User: The target is a GST N-terminal domain-containing protein from Pseudomonadota.

Target sequence: MPKPALYVFAISHYCEKARWALDYMDIDYQINYLAPGHHRKIARKLGVKGSSLPILVAGGQVVHGSAEIISWADTAAANEKAHLIPESSAEKCLALEKRIDDILGVHIRRYYYSEALVEHPKSVRPIFTKDLPFLQKLSVGLAWRVICEAMIKGMDLGYEQGQESRRIVEEELDWLDGLLSDGRKFLCGNQFSCADIAAASLLAALATPENHPTYANLQLPPRVAEDMVNWGNRRSVNWVRECYSQYR

Starting minibinder: SLASSIAEVARYTDEFRRRTGGDPARAGELSREERREIRRAVLRLMAAYEESDDDSDEAFAGVMPAAILFGAVSSDPDEEEKDAAARFFTFF

The two are predicted to dock like this:
């Protein structure tokens, strides 16, 4: 049987969430990097609703979304690894994952890209192109200005929008600091779970863990870097680095 | 079809080059209606690409120069045109 194929944007933190789960469960899979625009074509061909990545194709099955891919991975490799969705705490782990996906992940993205794409588009271009096939890399590079303008509109980016998301990100960091204040090692239960992968992967663009497959040497936009001077020693941010060191 | 849309946009690209020397700063030498026709042709190409069975790198590379032409004639796009371009490229 052909091995699973994972379709990703290299820069996407939701795609890293899915990659982490597959790697943690020791699943052998192929990564396919897609360009903006090309992703919509692939998503339509695979029959998914919408066009977001990640998408996994495994044994004739199409699994759309990072949470769904973690659930698939947990089932696919359950007899070889501890569950990422433990039966005893599944409802809580899934609820935490969903909250983290819906609030933290969304607002990290808008905060980061409102600084990166709006203010510093030339510095971001290499991250979008470095893993693309040659023709796609060339095409995205030539059309980069138009692509940026479209993404800024499509993702509702701007200084005010970024500052709104910054406020929400800070509230989410406060919330995570609160959860972690009792000394717990994991957000949910007594083992590494989908909730931990979600929180750590979706914060990784800020925490820039040394062993992150994409962000290890990521240069943060100036205002984001300034915020990380203040946020970088938070319990939550250090916890993200520990998760990457121990479990990525 | 994707091939007919590519050919259509190629003809507009040649016309733009002939009228303006390929210079976006000279896009005003085209009428407002001519610029709108070009934008709509590029959007049809993007839609045709998305709906076609051809997922090759070559097909993608054939569509992307049209984005440059779209940008060159976009001093005054309407909301539908802006939304269509945004949807095509937005990936989060």
């Amino acid at each position: 049987m052909p091995k699973p194929a994972l379709y990703v944007f290299a820069i996407s933190h939701y795609c890293e969430k899915a990659r982490w789960a597959l790697d943690y469960m020791d699943i052998d899979y192929q990564i396919n990097y897609l360009a903006p625009g090309h992703h919509r074509k692939i998503a339509r061909k695979l029959g998914v609703k919408g066009s977001s990545l990640p998408i996994l194709v495994a044994g004739g099955q199409v699994v759309h979304g990072s949470a769904e891919i973690i659930s698939w991975a947990d089932t696919a490799a359950a007899n070889e690894k501890a569950h990422l969705i433990p039966e005893s705490s599944a409802e809580k782990c899934l609820a935490l994952e969903k909250r983290i996906d819906d609030i933290l992940g969304v607002h990290i993205r808008r905060y980061y890209y409102s600084e990166a794409l709006v203010e510093h588009p030339k510095s971001v271009r290499p991250i979008f192109t470095k893993d693309l096939p040659f023709l796609q890399k060339l095409s995205v590079g030539l059309a980069w200005r138009v692509i940026c303008e479209a993404m800024i509109k499509g993702m509702d980016l701007g200084y005010e929008q970024g500052q709104e998301s910054r406020r929400i990100v800070e509230e989410e960091l406060d919330w995570l600091d609160g959860l972690l204040s009792d000394g717990r090692k994991f957000l949910c239960g007594n083992q590494f779970s989908c909730a931990d992968i979600a929180a750590a992967s979706l914060l990784a663009a800020l925490a820039t863990p040394e062993n992150h497959p994409t962000y290890a040497n990521l240069q943060l936009p100036p205002r984001v870097a300034e915020d990380m001077v203040n946020w970088g020693n938070r319990r939550s941010v250090n916890w993200v680095r520990e998760c990457y060191s121990q479990y990525r | 079809s994707l091939a007919s849309s590519i050919a259509e946009v190629a003809r507009y690209t040649d016309e733009f080059r002939r009228r303006t020397g390929g210079d976006p700063a000279r896009a005003g030498e085209l009428s407002r209606e001519e610029r709108r026709e070009i934008r709509r042709a590029v959007l049809r190409l993007m839609a045709a690409y998305e709906e076609s069975d051809d997922d090759s790198d070559e097909a993608f590379a054939g569509v992307m120069p049209a984005a440059i032409l779209f940008g060159a004639v976009s001093s005054d796009p309407d909301e539908e045109e802006k939304d269509a371009a945004a949807r095509f490229f937005t990936f989060f």

All structures and binding effects here are computed, not measured. What does F91P do in the first round?

Advisor: Predicted binding is improved, and this becomes the current lead. In the binder's tail, Phe91 lies against target Phe9, His39, Phe128 and Met151. Proline keeps Phe9 and Met151 but gives up the others. The contacts don't explain the gain, though proline's ring may hold the tail in a useful shape.

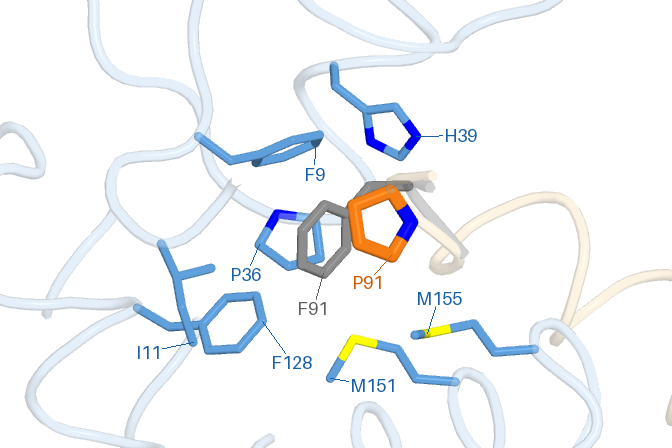
F91P, with the old side chain gray, the new one orange, and target residues including Phe9, His39 and Met151 blue. Dashes in these pictures mark polar contacts in a single prediction; the text follows the consensus of the predictions, so the two can differ.

User: What about E79W/F88Y?

Advisor: The predicted effect is negative. In binder helix 4, Glu79 forms a salt bridge with target Lys153, and Phe88 rests on target Gly37 and Arg40. The mutant cannot be placed reliably, so the lost charge and the added hydroxyl are only possible causes.

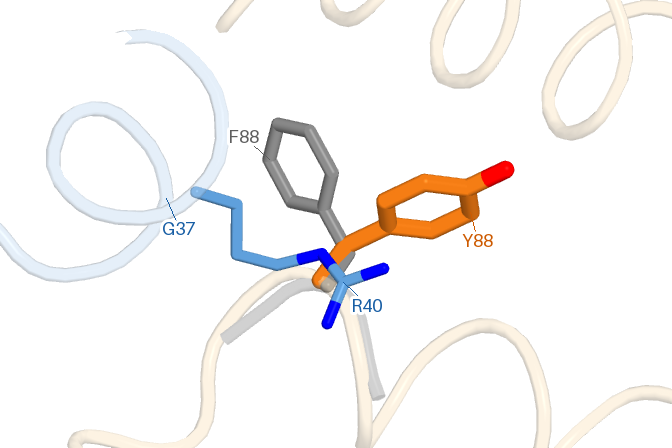
F88Y beside target Gly37 and Arg40.

User: And A67K/E79V?

Advisor: Predicted binding is greatly reduced, with no dependable binding geometry. Ala67 in binder helix 3 grazes target Ala143 and Val146, a nonpolar patch that may suit a long, charged lysine poorly. Valine also removes the charge that pairs with target Lys153, so either mutation could be responsible.

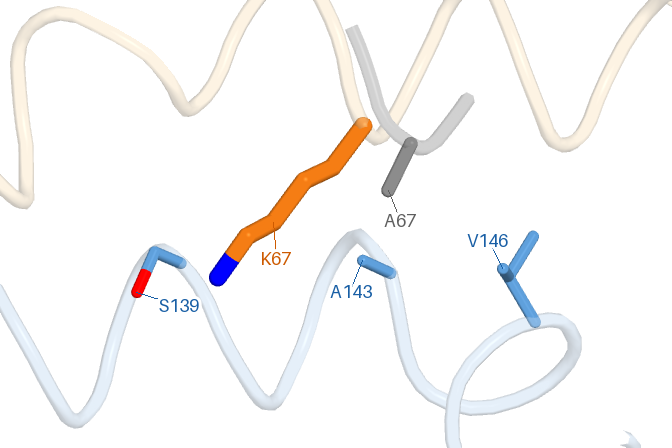
A67K near target Ser139, Ala143 and Val146.

User: How does A85T/F88I fare?

Advisor: It is computed to be unfavorable. Binder Ala85 only brushes target Ala150, while Phe88 has a backbone hydrogen bond to target Gly37 as well as its packing. Both replacements are beta-branched and might unsettle helix 4, but the modelled complex is too uncertain to tell.

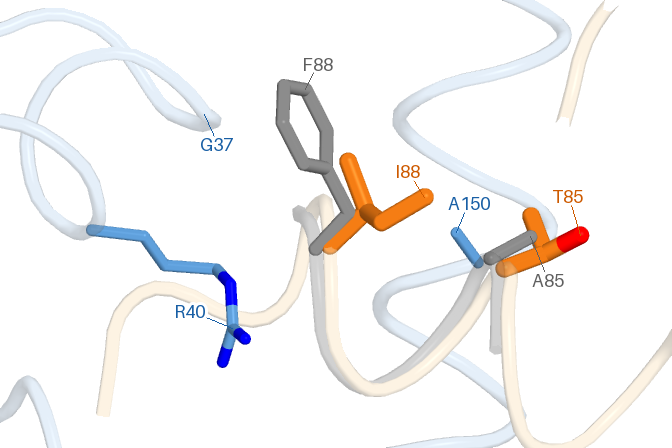
A85T/F88I with target Gly37, Arg40 and Ala150.

User: What happens with M64L?

Advisor: The design is predicted to bind more weakly. Met64 in binder helix 3 reaches target Ser139 and Ile147, whereas leucine meets Ser139 and Val140. Binder Phe60 and Phe88 also lose their contacts with target Ser139 and Arg40, respectively. Methionine's longer, flexible chain may fit this surface better.

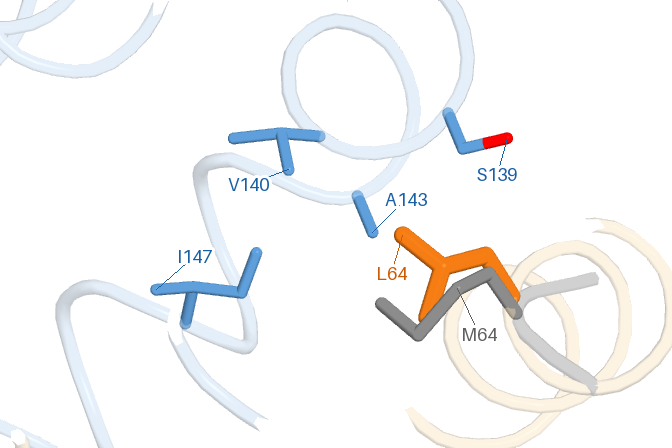
M64L among target Ser139, Val140, Ala143 and Ile147.

User: And Y49N?

Advisor: The predicted effect is strongly negative. Tyr49 in binder helix 2 lies against target Lys41 and hydrogen-bonds to it through the backbone. No trustworthy arrangement emerges with asparagine. It could in principle make the same backbone bond, which suggests that the ring's broad surface is what matters.

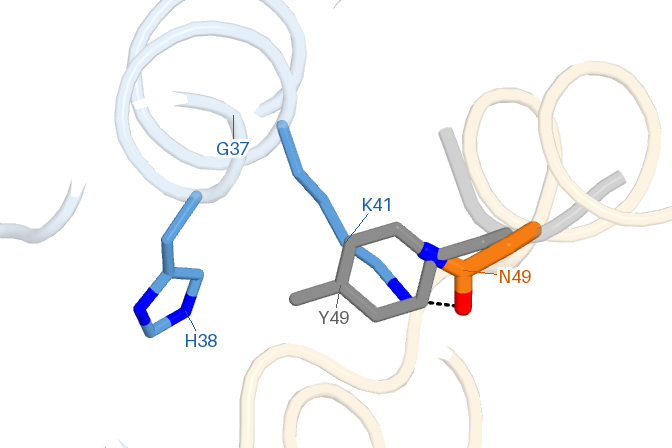
Y49N beside target Gly37, His38 and Lys41.

User: What does K82Y do?

Advisor: Predicted binding is essentially unchanged, so the current lead still carries only F91P. Like the lysine in binder helix 4, tyrosine leans on target Lys153, and it adds a hydrogen bond to target Glu149. However, binder Glu79 loses its salt bridge to Lys153, so gains and losses may cancel.

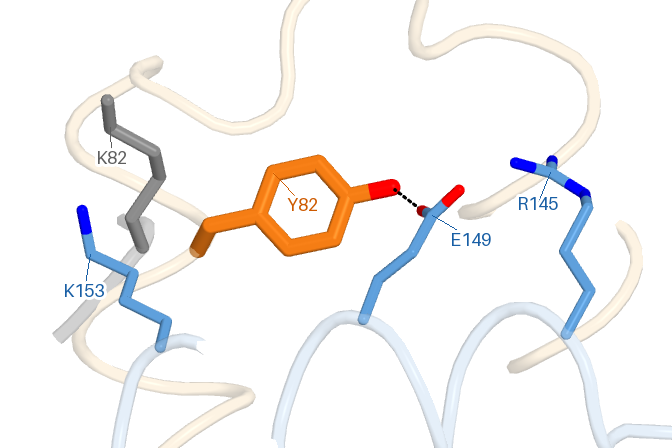
K82Y with target Arg145, Glu149 and Lys153.

User: How about I68V?

Advisor: It is computed to be favorable and joins the current lead. Ile68 in binder helix 3 contacts target Leu142, while valine meets both Leu142 and Ala143. The smaller side chain may let the helices settle together, although binder Asp57 and Phe88 lose contact with target Pro133 and Arg40, respectively.

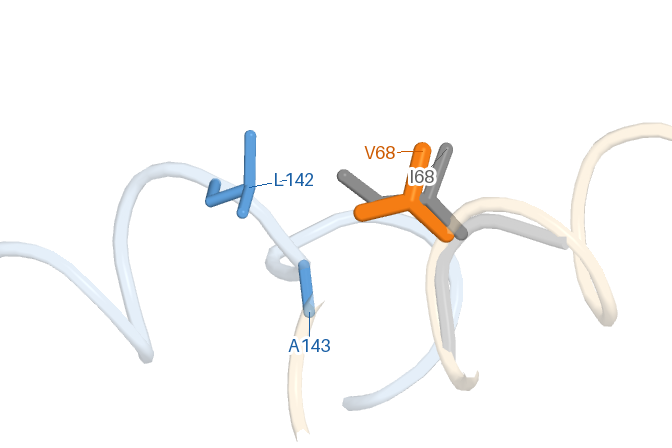
I68V next to target Leu142 and Ala143.

User: What comes of K82E/A85F?

Advisor: The design is predicted to bind much more tightly, and both mutations are carried forward. Where alanine hardly reaches the target, Phe85 covers target Val146 and Ala150, plausibly burying more nonpolar surface. Glu82 still lies against target Lys153, but replaces a like charge with an opposite one. Both changes make chemical sense, and this round cannot divide the credit.

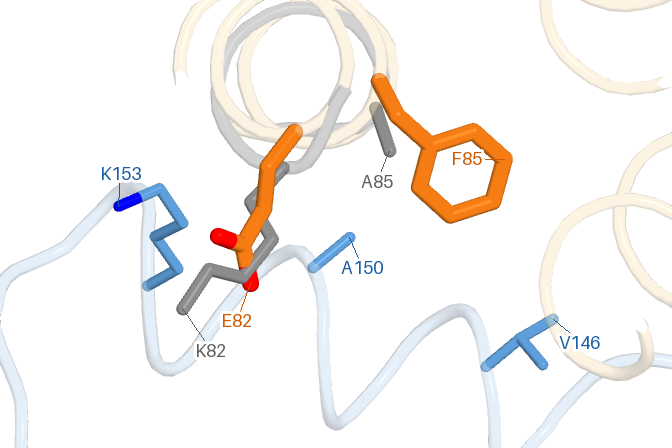
K82E/A85F with target Val146, Ala150 and Lys153.

User: And E58D/F88M?

Advisor: Predicted binding falls far below that of the current lead. Glu58 in binder helix 3 rests against target Leu135, which the shorter aspartate scarcely reaches. Met88 only skims target Gly37, His39 and Arg40, where the phenylalanine ring sits against Gly37 and Arg40. Looser packing at either site could account for the drop.

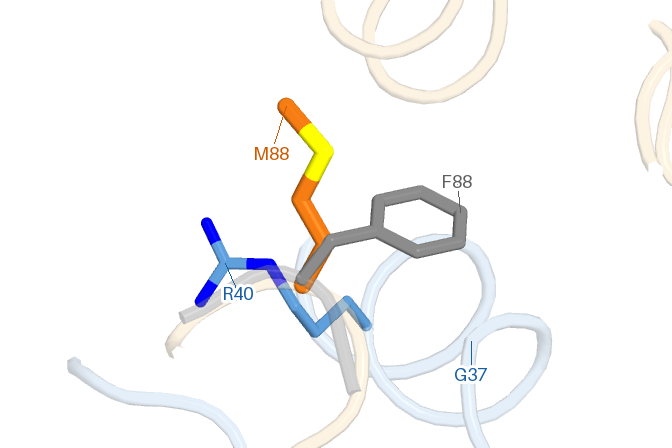
F88M beside target Gly37 and Arg40.

User: What about F92Q?

Advisor: The predicted effect is about neutral, and the mutation is not kept. The binder's terminal Phe92 contacts target Arg109 and Met155. Gln92 instead uses its backbone to hydrogen-bond with target Ser51 and Ser52, while binder Pro91 leaves target Met151 and Met155. The tail seems to exchange packing for polar bonds of similar worth.

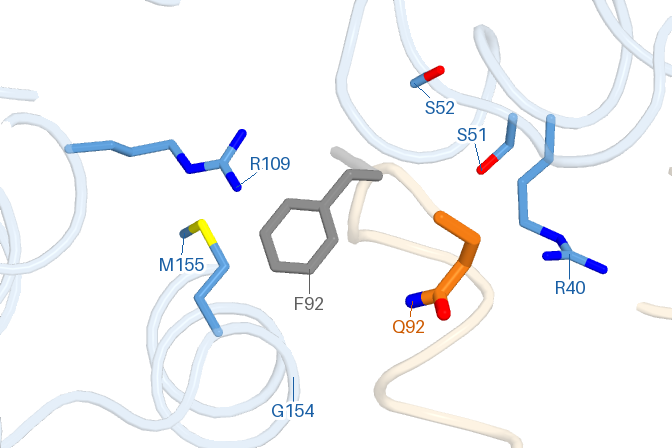
F92Q with target Ser51, Ser52, Arg109 and Met155.

User: How does E51D/F89L turn out?

Advisor: Predicted binding is reduced. In binder helix 2, Glu51 lies along target Arg44, and aspartate makes a salt bridge there instead. In helix 4, Phe89 spans target Pro36, Gly37, Ile147 and Ala150, but leucine retains only Ile147 and Ala150. Losing that span may outweigh the new charge pair, though neither mutation is tested alone.

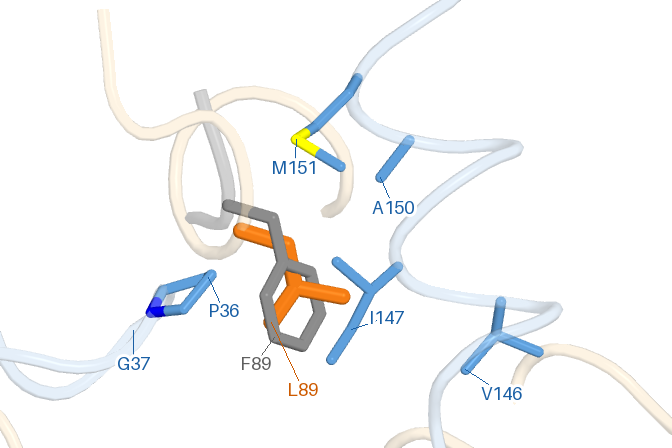
F89L among target Pro36, Gly37, Ile147 and Ala150.

User: What does P65E/A86I do?

Advisor: The predicted effect is positive, so both enter the current lead. Pro65 in binder helix 3 has only a glancing contact with target Leu142, and glutamate finds no consistent partner, but removing proline may steady the helix. In helix 4, Ala86 touches target Ala150 and Lys153, and isoleucine keeps only Lys153. Binder Glu82 now forms a salt bridge with that lysine. Either mutation could underlie the gain.

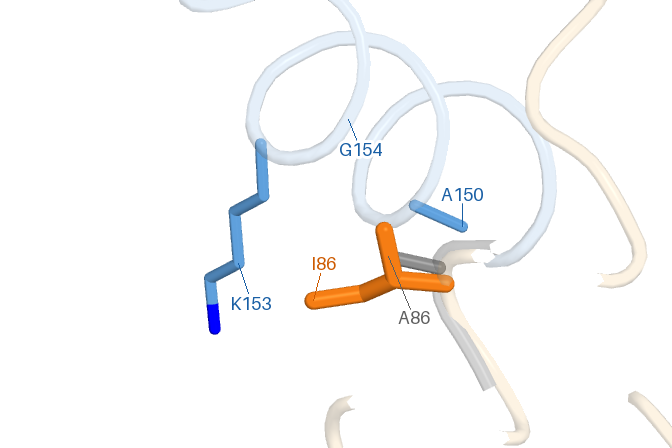
A86I near target Ala150, Lys153 and Gly154.

User: And E51Y/D55E?

Advisor: Predicted binding stays about the same, and the current lead stands. Tyr51 keeps the packing against target Arg44 but swaps glutamate's salt bridge for a hydrogen bond. In the following binder loop, Asp55 pairs with target Lys41 and Lys45, whereas Glu55 pairs only with Lys45. A new contact between binder Glu50 and target Arg44 may help compensate.

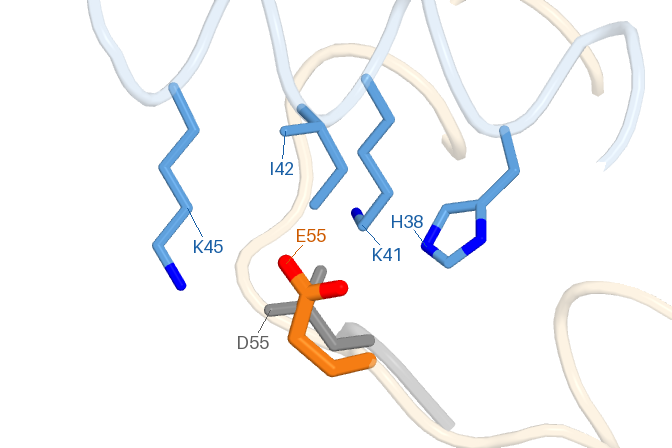
D55E with target His38, Lys41, Ile42 and Lys45.

User: What happens with F92D?

Advisor: It is computed to make little difference and is not adopted. Asp92 gives up phenylalanine's packing against target Arg109 and Met155 for hydrogen bonds to target Ser51, and binder Pro91 again loses target Met151 and Met155. As with glutamine, the tail appears to have a comparable polar way of attaching.

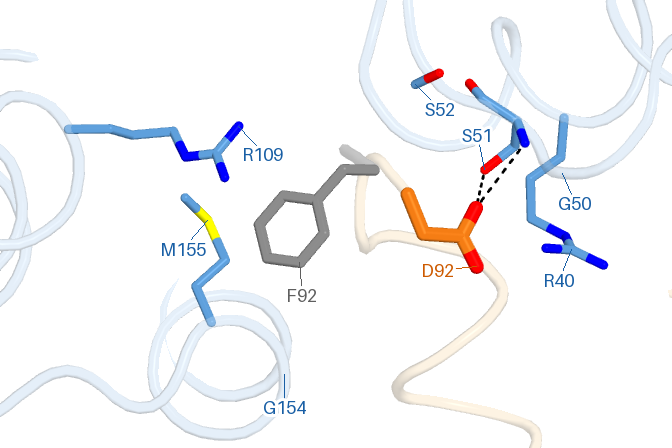
F92D with target Ser51, Ser52, Arg109 and Met155.

User: Which design comes out best overall?

Advisor: The one carrying P65E/I68V/K82E/A85F/A86I/F91P. It is predicted to bind far more tightly than the starting design, and its interface is modelled with confidence.

Final sequence: SLASSIAEVARYTDEFRRRTGGDPARAGELSREERREIRRAVLRLMAAYEESDDDSDEAFAGVMEAAVLFGAVSSDPDEEEEDAFIRFFTPF

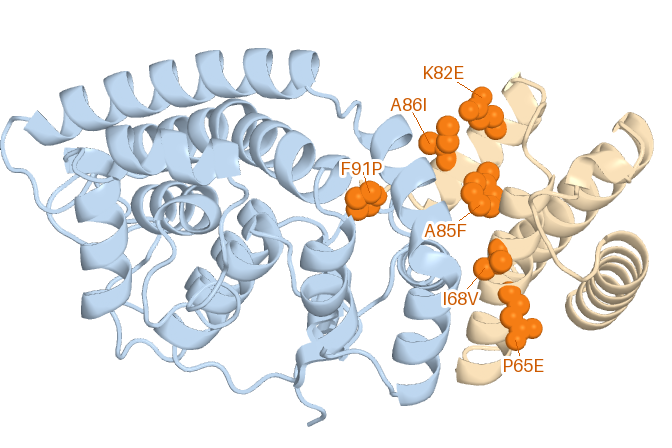
The whole final complex, with the target pale blue, the binder pale orange and the side chains that differ from the start as orange spheres.

User: What does this target want from a binder?

Advisor: The predictions favor a nonpolar core with acidic residues around it. Binder helix 4 supplies aromatic rings: Phe85 on target Val146 and Ala150, Phe88 on Gly37 and Arg40, and Phe89 across Pro36, Ile147 and Ala150. Helix 3 adds Phe60 against target Ala35, His38 and Val140, flexible Met64 against Ser139 and Ala143, and compact Val68 against Ala143. In the tail, Pro91 suits target Phe9, Met151 and Met155.

Around that core, binder Glu50, Glu51 and Asp55 meet the target's basic stretch of Arg40, Lys41, Arg44 and Lys45, with binder Tyr49 lying against Lys41. Binder Glu82 and Ile86 engage target Lys153. Binder position 92 is permissive, accepting aromatic, polar or acidic side chains.

The predictions argue against replacing binder Tyr49 with a small polar residue or Met64 with leucine. They also caution against replacing Phe88, Phe89 or Glu79, shortening Glu58, or putting lysine at position 67, although that evidence comes only from paired mutations.